Antibody swaps against 50S ribosomal protein L17

An aspartate stood out on a largely basic loop of the target, 50S ribosomal protein L17 from a Hydrogenedentes bacterium, and the starting antibody Fv met it with arginines. All structures and outcomes here were computed, and none was measured.

Target: MKHRIKHRKLNRLVRERKALMKGLAIRLIEKGRVRTTVARAKELRKFVEPLVTRAKVDTVANRRLVASRLPHKPSVRKLFEDYGAKRFSDRPGGYLRVIKISGFRTGDAARMAEVRWSDRRPGASSRG

Starting Fv: VH: EVQLQQSGPELVKPGASVKISCKASGYTFTNYHMNWVKQSHGKNLEWIGLINTYNDRIRYNQKFKGKATLTVDKSSRTAYMELLSLTSEDSAVYYCARSLNIASGFLVWGAGTTVTVSS VL: DIQMTQTTSSLSASLGDRVTISCRASQDIRKYLHWYQQKPDGTVNLLIFYANQLKSGVPSRFSGSGSGTDYSLTISNLEQEDIATYFCQQSNSSPYTFGGGTKLEIK

The predicted pose of the binder on its target:
């Protein structure tokens, strides 16, 4: 009984962590940035960056794959139609920055970070 | 149907400049990059650079900075490459080629423009 | 610059043969690797993009494989129309460099 209970608790934590990553990803895609702990920010980057790369090859199979990882139609559409096709069309990887910020979460002192898209800088411009 | 129509062959003298064109049709011009590629006497292909017509950013192969100038006229859907201070080493076939993103390759190529530099 | 090496510059094969053309990058190119066919008249066609994605309209006897630094193009059941020079190209890092080409002839 104890081994089954411990095993079920671990499975619940895995599902909750996946749901957290999906929610953070949706916020990142919608708002352009999201604040979370450094550990979650690094995990979010590992979750989202492969989806941007996959979105560069726009096929039914790839849309299905991305939608299975991120079940949010507006976000999937934006990944394929904007990020893969336009915004990151000439960048092979490194789409996200994790910027450590001052301040800690109450209770566990986890350091906070902001995750944002790496293609924008204040005041930056390209010249032709 | 998607087409890239390049200007005709050029015979030019050393020291001169030449401007070759690539007119696009059959697609939304501003959704794609226009690339330029050099091929000398059937030798290796060399990427010269691209212009991203979505955000107007230009990238050059460092080897061709100062030699090639890339421009685009969005209203006529035409890309241009100007080659400066021509030498015999510039004698080649020059291709324009369209790409969507770096994962898609150069999907559509022009037929090429032969540039011959002779005294 | 990333150097792309096709060690075989010329290859002779018979109709119906299976041939494999190799391409090696000087560093990891993360599957940003494309294969082009240049016909004798100079016409250039994309065959394979992103290492293993077959371009629409290209015969299924063409296939691509590889990852990291080592990539290959395979042509099964070689046909007369396959007489061409085959180039690989990387797009992982600017400048987007090409291999030296492999000329395929039918004996």
């Amino acid at each position: 009984m104890k081994h089954r209970i411990k095993h079920r608790k671990l499975n619940r934590l895995v599902r909750e962590r996946k749901a957290l990553m999906k929610g953070l990803a949706i916020r990142l895609i919608e708002k352009g940035r999201v604040r979370t702990t450094v550990a979650r920010a690094k995990e979010l980057r590992k979750f989202v960056e492969p989806l941007v790369t996959r979105a560069k090859v726009d096929t039914v199979a790839n849309r299905r794959l991305v939608a299975s990882r991120l079940p949010h139609k507006p976000s999937v559409r934006k990944l394929f139609e904007d990020y893969g096709a336009k915004r990151f069309s000439d960048r092979p990887g490194g789409y996200l920055r994790v910027i450590k910020i001052s301040g800690f979460r109450t209770g566990d002192a986890a350091r906070m970070a902001e995750v944002r898209w790496s293609d924008r800088r204040p005041g930056a411009s390209s010249r032709g | 149907e998607v087409q890239l129509q390049q200007s005709g062959p050029e015979l030019v003298k050393p020291g001169a400049s030449v401007k070759i064109s690539c007119k696009a049709s059959g697609y939304t011009f501003t959704n794609y990059h226009m690339n330029w590629v050099k091929q000398s006497h059937g030798k290796n292909l060399e990427w010269i650079g691209l212009i991203n017509t979505y955000n107007d950013r230009i990238r050059y192969n460092q080897k061709f900075k100062g030699k090639a100038t890339l421009t685009v006229d969005k209203s006529s859907r035409t890309a241009y490459m100007e080659l400066l201070s021509l030498t015999s080493e510039d004698s080649a076939v020059y291709y324009c080629a369209r790409s969507l993103n770096i994962a898609s390759g150069f999907l559509v190529w022009g037929a090429g423009t032969t540039v011959t530099v002779s005294s | 610059d990333i150097q792309m090496t096709q060690t075989t510059s010329s290859l002779s094969a018979s109709l119906g043969d299976r041939v494999t053309i190799s391409c090696r990058a000087s560093q990891d190119i993360r599957k940003y690797l494309h294969w082009y066919q240049q016909k004798p008249d100079g016409t250039v066609n994309l065959l394979i993009f992103y290492a293993n994605q077959l371009k629409s309209g290209v015969p299924s006897r063409f296939s691509g494989s590889g990852s990291g630094t080592d990539y290959s193009l395979t042509i099964s059941n070689l046909e007369q129309e396959d007489i061409a020079t085959y180039f690989c190209q990387q797009s992982n890092s600017s400048p987007y460099t090409f291999g030296g080409g492999t000329k395929l002839e039918i004996k």

Numbering ran sequentially along each chain, and antibody residues are marked heavy or light. The aspartate, target D90, formed salt bridges with heavy R57 and R59. Heavy N101 and I102 in CDR-H3 hydrogen-bonded to the target backbone, while the light chain rested against target V57 and P92. Each mutant was built on the best design so far, the parent, and compared with it.

1. The light-chain swap of F to W at position 49 was predicted to bind far worse. This framework phenylalanine had only grazed target V57, and with tryptophan the antibody could not be placed reliably. So faint a contact did not explain the loss.

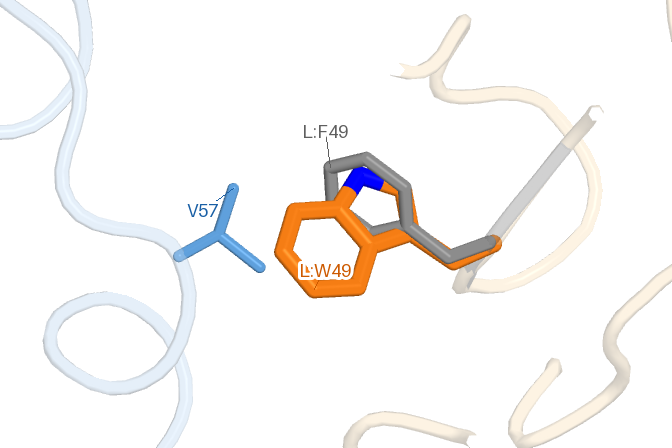
Light F to W at position 49, overlaid on the parent's pose by target V57, with the old side chain gray, the new one orange and the target blue. The close-ups each come from a single predicted structure, whose polar contacts are dashed; the description keeps to bonds found in a majority of the models.

2. Heavy D to E at position 56, with light R to L at position 30, gave a large predicted loss. Heavy D56 had made no lasting contact, whereas light R30 in CDR-L1 had lain against target P92. The mutant had no dependable pose. Disturbed packing at the proline was a possible cause, but neither swap was tried alone.

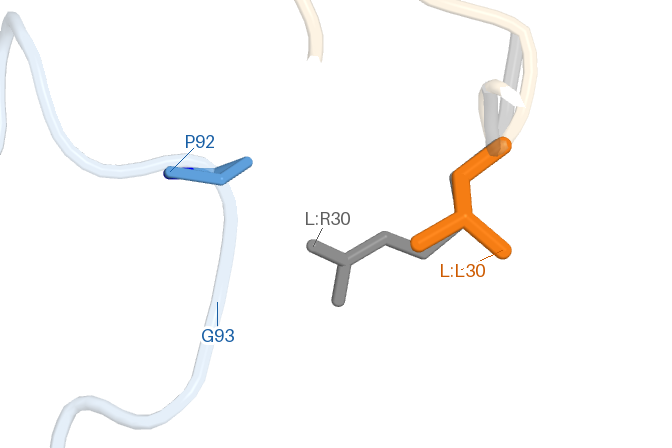
Light R to L at position 30, overlaid on the parent's pose near target P92 and G93.

3. With heavy N to D at position 31 and heavy I to Y at position 102, predicted affinity fell sharply. Heavy N31 had merely brushed target K86, but heavy I102 had shared a backbone hydrogen bond with target S89 and nestled against D90, R91 and P92. No convincing complex emerged, perhaps because a rigid ring fitted poorly so close to that loop.

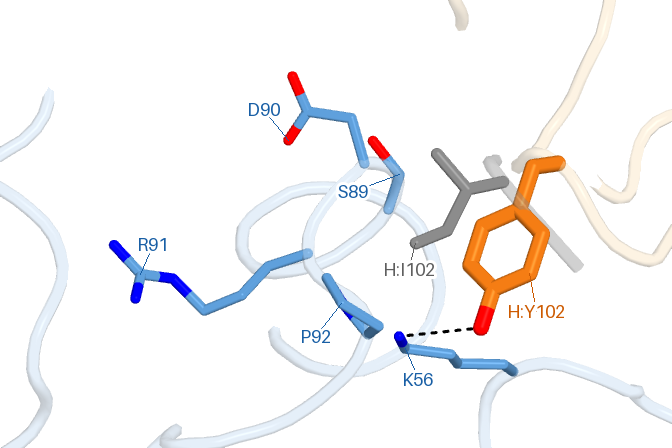
Heavy I to Y at position 102, with target K56 and S89 through P92.

4. The mutant carrying heavy N to H at position 55 and heavy N to T at position 101 was expected to be a much weaker binder. Its placement was uncertain. Heavy N55 had no regular partner, while heavy N101 had hydrogen-bonded to the backbone of target K56 and G84 and packed against K56 and S89. Threonine, shorter and lacking the amide, may have been unable to span those backbone groups.

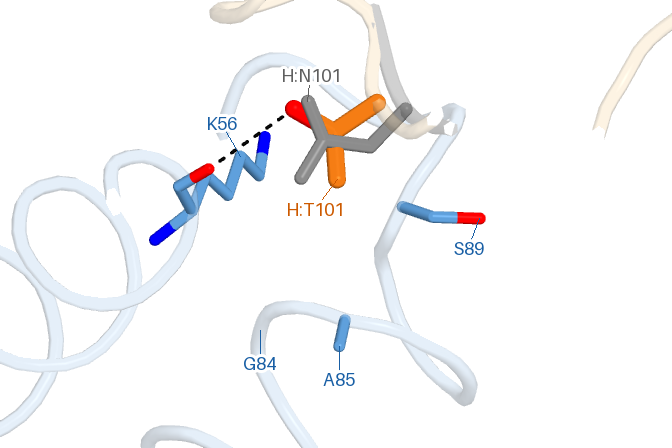
Heavy N to T at position 101, with target K56, G84, A85 and S89.

5. Heavy S to Y at position 99 and heavy L to R at position 100 brought a predicted gain. In CDR-H3, the serine had held no stable contact and the leucine had only skimmed target A85 and S89. Now the tyrosine just reached target D90, and the arginine packed against A85. Longer side chains may have closed a gap, though their shares could not be separated. Both were carried forward.

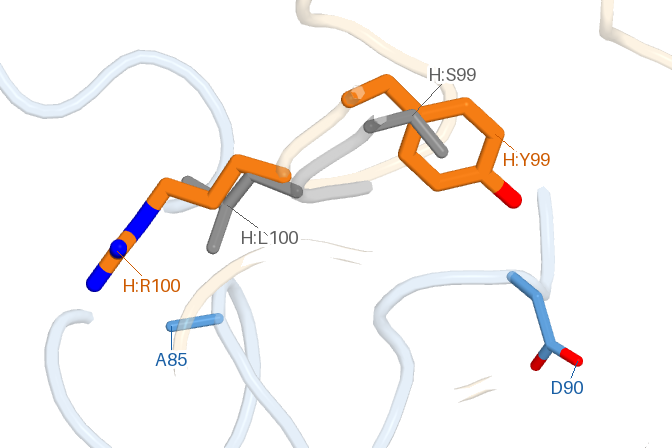
Heavy S to Y at position 99 and L to R at position 100, with target A85 and D90.

6. For heavy N to I at position 101 plus light Y to H at position 50, the predicted effect was strongly negative. Heavy N101 had bonded to the backbone of target K56 and G84, and light Y50 in CDR-L2 had covered target V57. The mutant found no reliable pose. Isoleucine's side chain cannot hydrogen-bond and histidine offers less nonpolar surface than tyrosine, so either swap could have been responsible.

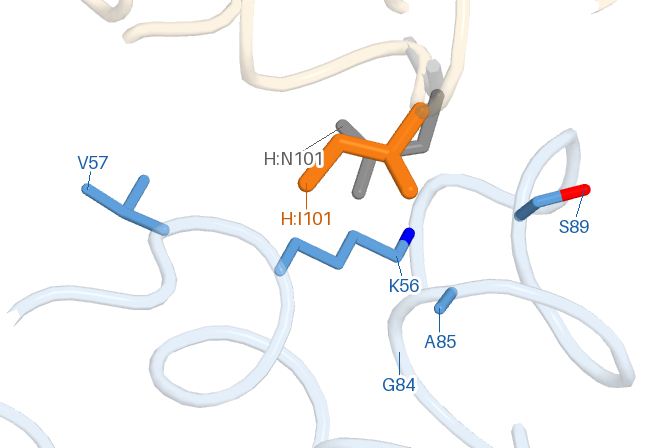
Heavy N to I at position 101, overlaid on the parent's pose among target K56, G84, A85 and S89.

7. Swapping heavy I to W at position 102 made predicted affinity fall steeply. Isoleucine had packed along target D90, R91 and P92, its backbone bonded to S89, whereas tryptophan left the complex unresolved. This lone swap suggested that a bulky ring crowded the close approach of the backbones, consistent with the tyrosine in mutant 3.

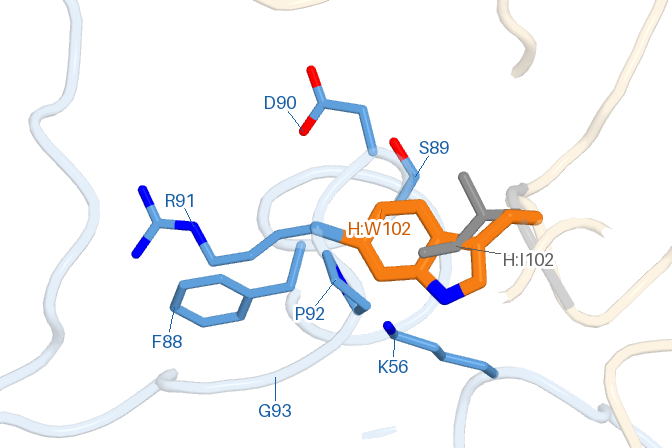
Heavy I to W at position 102, with target K56 and F88 through G93.

8. Heavy H to D at position 33 was predicted to bind better. In the parent this CDR-H1 histidine made only glancing contact with target S89; aspartate hydrogen-bonded to it, despite the nearby negative charge of target D90. Heavy N31 gained packing and a hydrogen bond with target K86, and heavy N52 bonded to that lysine's backbone. Light Y32 let go of target P92, and heavy I102 of target R91. The new polar network apparently outweighed these costs, and the mutant became the parent.

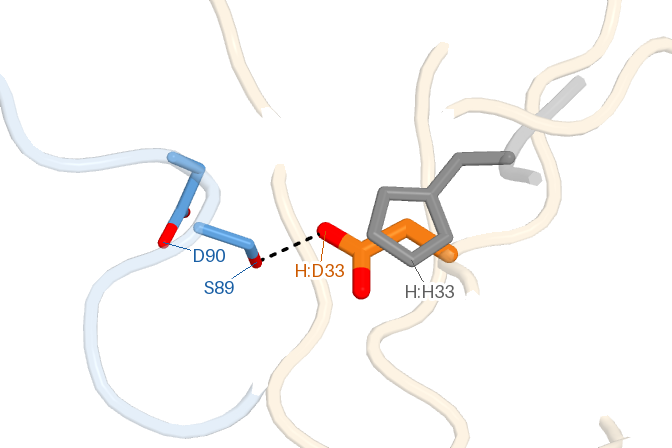
Heavy H to D at position 33, with target S89 and D90.

9. Heavy N to F at position 31 and heavy R to S at position 100 produced a large predicted loss. Heavy N31 had been hydrogen-bonded to target K86. Heavy R100 had by now formed a salt bridge with target D58, packed against D58 and A85, and bonded to the backbone of A55, K56 and F80. No trustworthy pose remained. Phenylalanine's lack of polar groups and serine's short reach were both plausible causes.

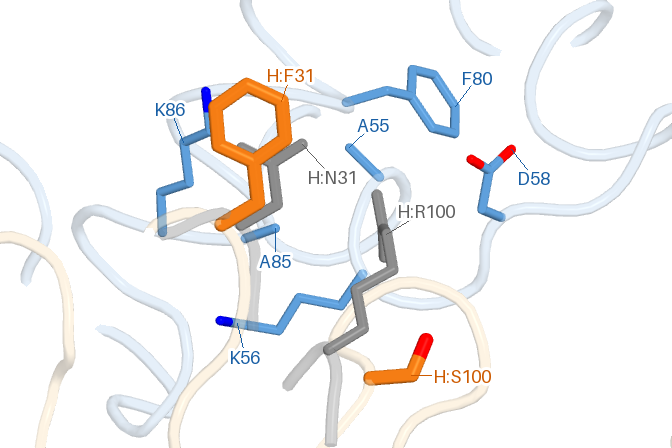
Heavy N to F at position 31 and R to S at position 100, overlaid on the parent's pose near target D58, F80, A85 and K86.

10. With light Y to I at position 50, the antibody was expected to be a far weaker binder. Tyrosine had packed against target V57, which isoleucine scarcely reached. Heavy R100 also lost its packing on target D58 and its bond to the A55 backbone. The broad ring may have both covered the valine and supported CDR-H3.

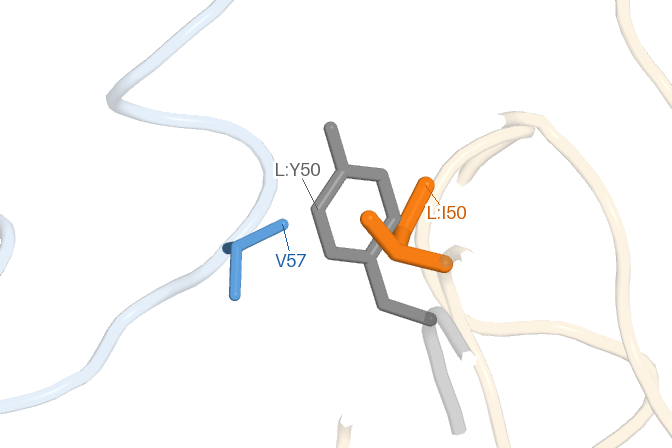
Light Y to I at position 50, with target V57.

11. Combining heavy Y to L at position 54 with heavy Y to P at position 99 had a strongly negative predicted effect. Heavy Y54 in CDR-H2 had lain across target K86 and R87, while heavy Y99 had lightly touched S89 and D90. The mutant could not be positioned with confidence. Leucine may have covered the long basic side chains poorly, or proline may have distorted the base of CDR-H3.

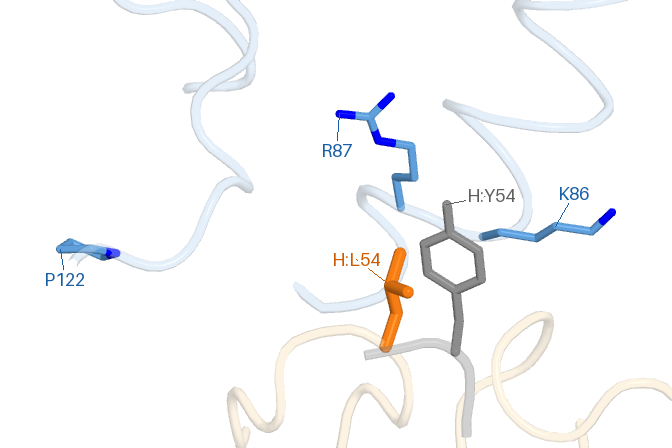
Heavy Y to L at position 54, with target K86, R87 and P122.

12. Light Y to Q at position 50 was predicted to bind much worse. The ring had rested on target V57, and with glutamine no credible arrangement emerged. A flexible polar amide was probably a poor cover for the valine's methyl groups.

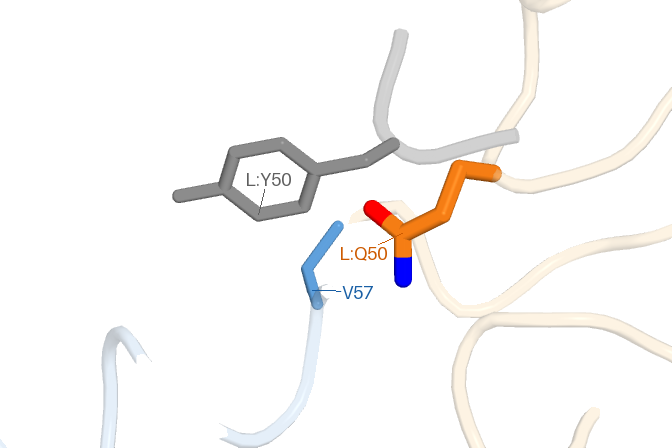
Light Y to Q at position 50, with target V57.

13. After heavy I to M at position 102 and light F to W at position 49, predicted affinity rose. Methionine kept the backbone bond to target S89 and the packing on K56 and P92, and leaned on R91 instead of D90. Tryptophan lay against target V57 and T59, where phenylalanine had made no steady contact. Heavy R59 gained packing on target D90, while heavy R100 lost its bonds to the A55 and K56 backbone and neared the like-charged target R63. Flexible methionine may have followed the loop as rings could not. The tryptophan alone had been harmful in mutant 1, so its effect seemed to depend on its surroundings, and neither swap could take sole credit. Both were kept.

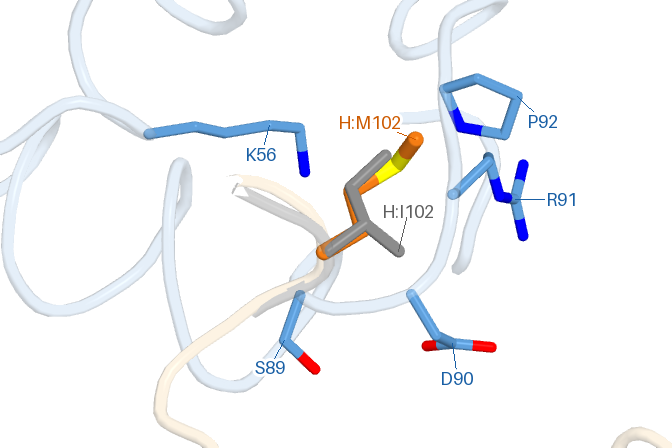
Heavy I to M at position 102, with target K56 and S89 through P92.

14. Light Y to L at position 50 gave a predicted loss. Leucine still packed against target V57, and heavy M102 gained contact with target D90, but packing was lost between heavy N31 and target K86 and between heavy R59 and D90. The setback was milder than with isoleucine or glutamine, suggesting that nonpolar contact with the valine replaced only part of what tyrosine supplied.

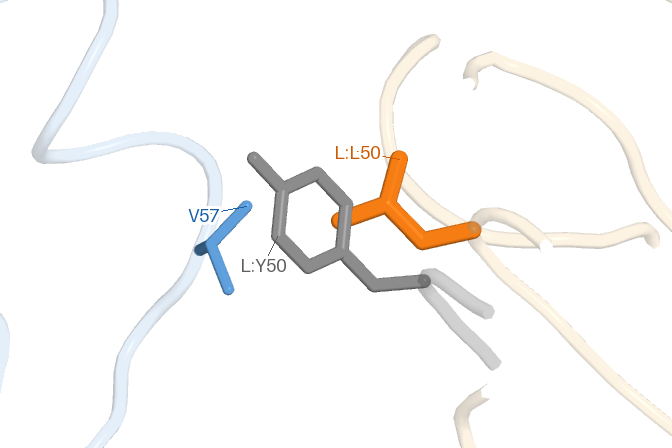
Light Y to L at position 50, with target V57.

15. Heavy Y to F at position 54 left predicted affinity about the same. Either ring lay against target K86 and R87, so the hydroxyl appeared dispensable. The parent kept its tyrosine.

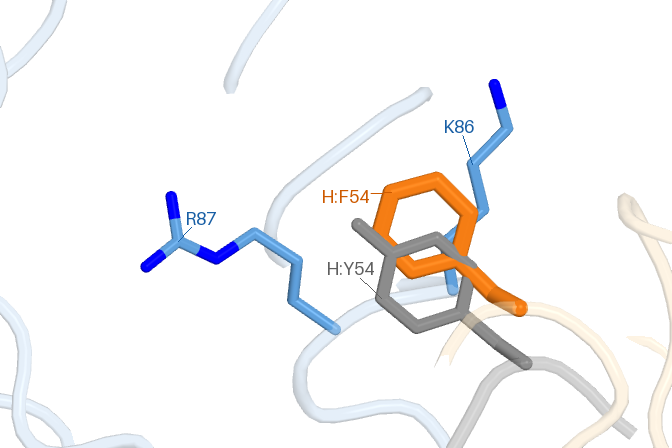
Heavy Y to F at position 54, with target K86 and R87.

16. For heavy N to D at position 31, the predicted effect was roughly neutral. Packing on target K86 persisted, and the hydrogen bond became a salt bridge, whose benefit may have been offset by the cost of shedding water. The swap was not kept. Although made on a later parent, it pointed to heavy Y102 as the likelier problem in mutant 3.

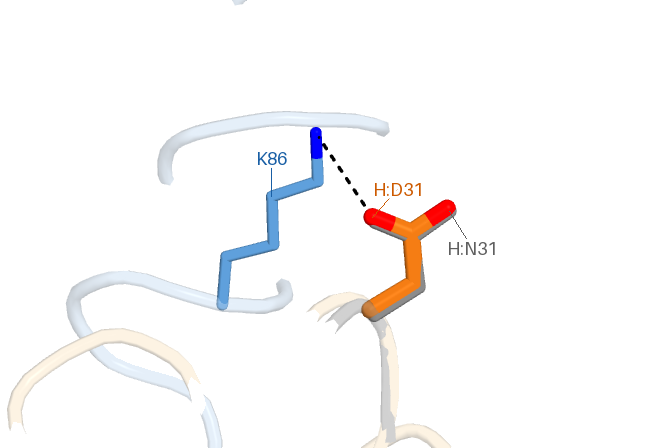
Heavy N to D at position 31, with target K86.

The best design was mutant 13, predicted to bind far better than the start and with a confidently modelled interface. It carried heavy D33, Y99, R100 and M102, and light W49.

Final Fv: VH: EVQLQQSGPELVKPGASVKISCKASGYTFTNYDMNWVKQSHGKNLEWIGLINTYNDRIRYNQKFKGKATLTVDKSSRTAYMELLSLTSEDSAVYYCARYRNMASGFLVWGAGTTVTVSS VL: DIQMTQTTSSLSASLGDRVTISCRASQDIRKYLHWYQQKPDGTVNLLIWYANQLKSGVPSRFSGSGSGTDYSLTISNLEQEDIATYFCQQSNSSPYTFGGGTKLEIK

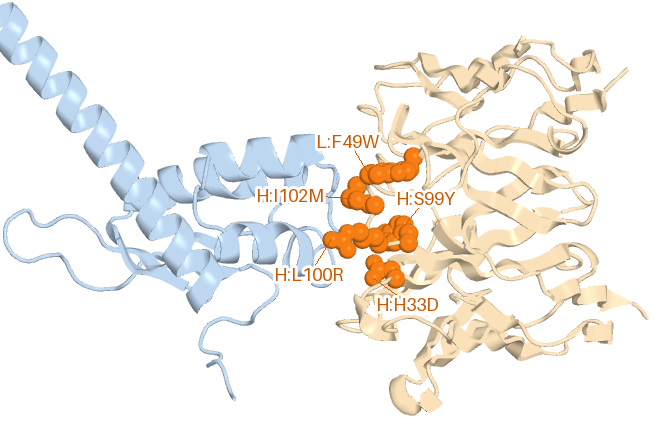
The final complex, with the target pale blue, the antibody pale orange and side chains that differ from the start as orange spheres.

The predictions favored a polar grip on the target loop around S89 and D90: arginines at heavy 57 and 59 for D90, aspartate at heavy 33 for S89, and asparagine at heavy 52 for both. Target K86 suited asparagine or aspartate at heavy 31 and an aromatic ring at heavy 54. In CDR-H3 they favored tyrosine at heavy 99 together with arginine at heavy 100, which reached target D58; asparagine at heavy 101 for the target backbone; and a nonaromatic hydrophobic side chain at heavy 102. Target V57 was best covered by tyrosine at light 50, joined by tryptophan at light 49 only in the later design containing heavy M102. The predictions argued against large rings at heavy 102, against aliphatic or amide side chains at light 50 and, on the less certain evidence of paired swaps, against replacing heavy R100 or N101 or putting proline at heavy 99.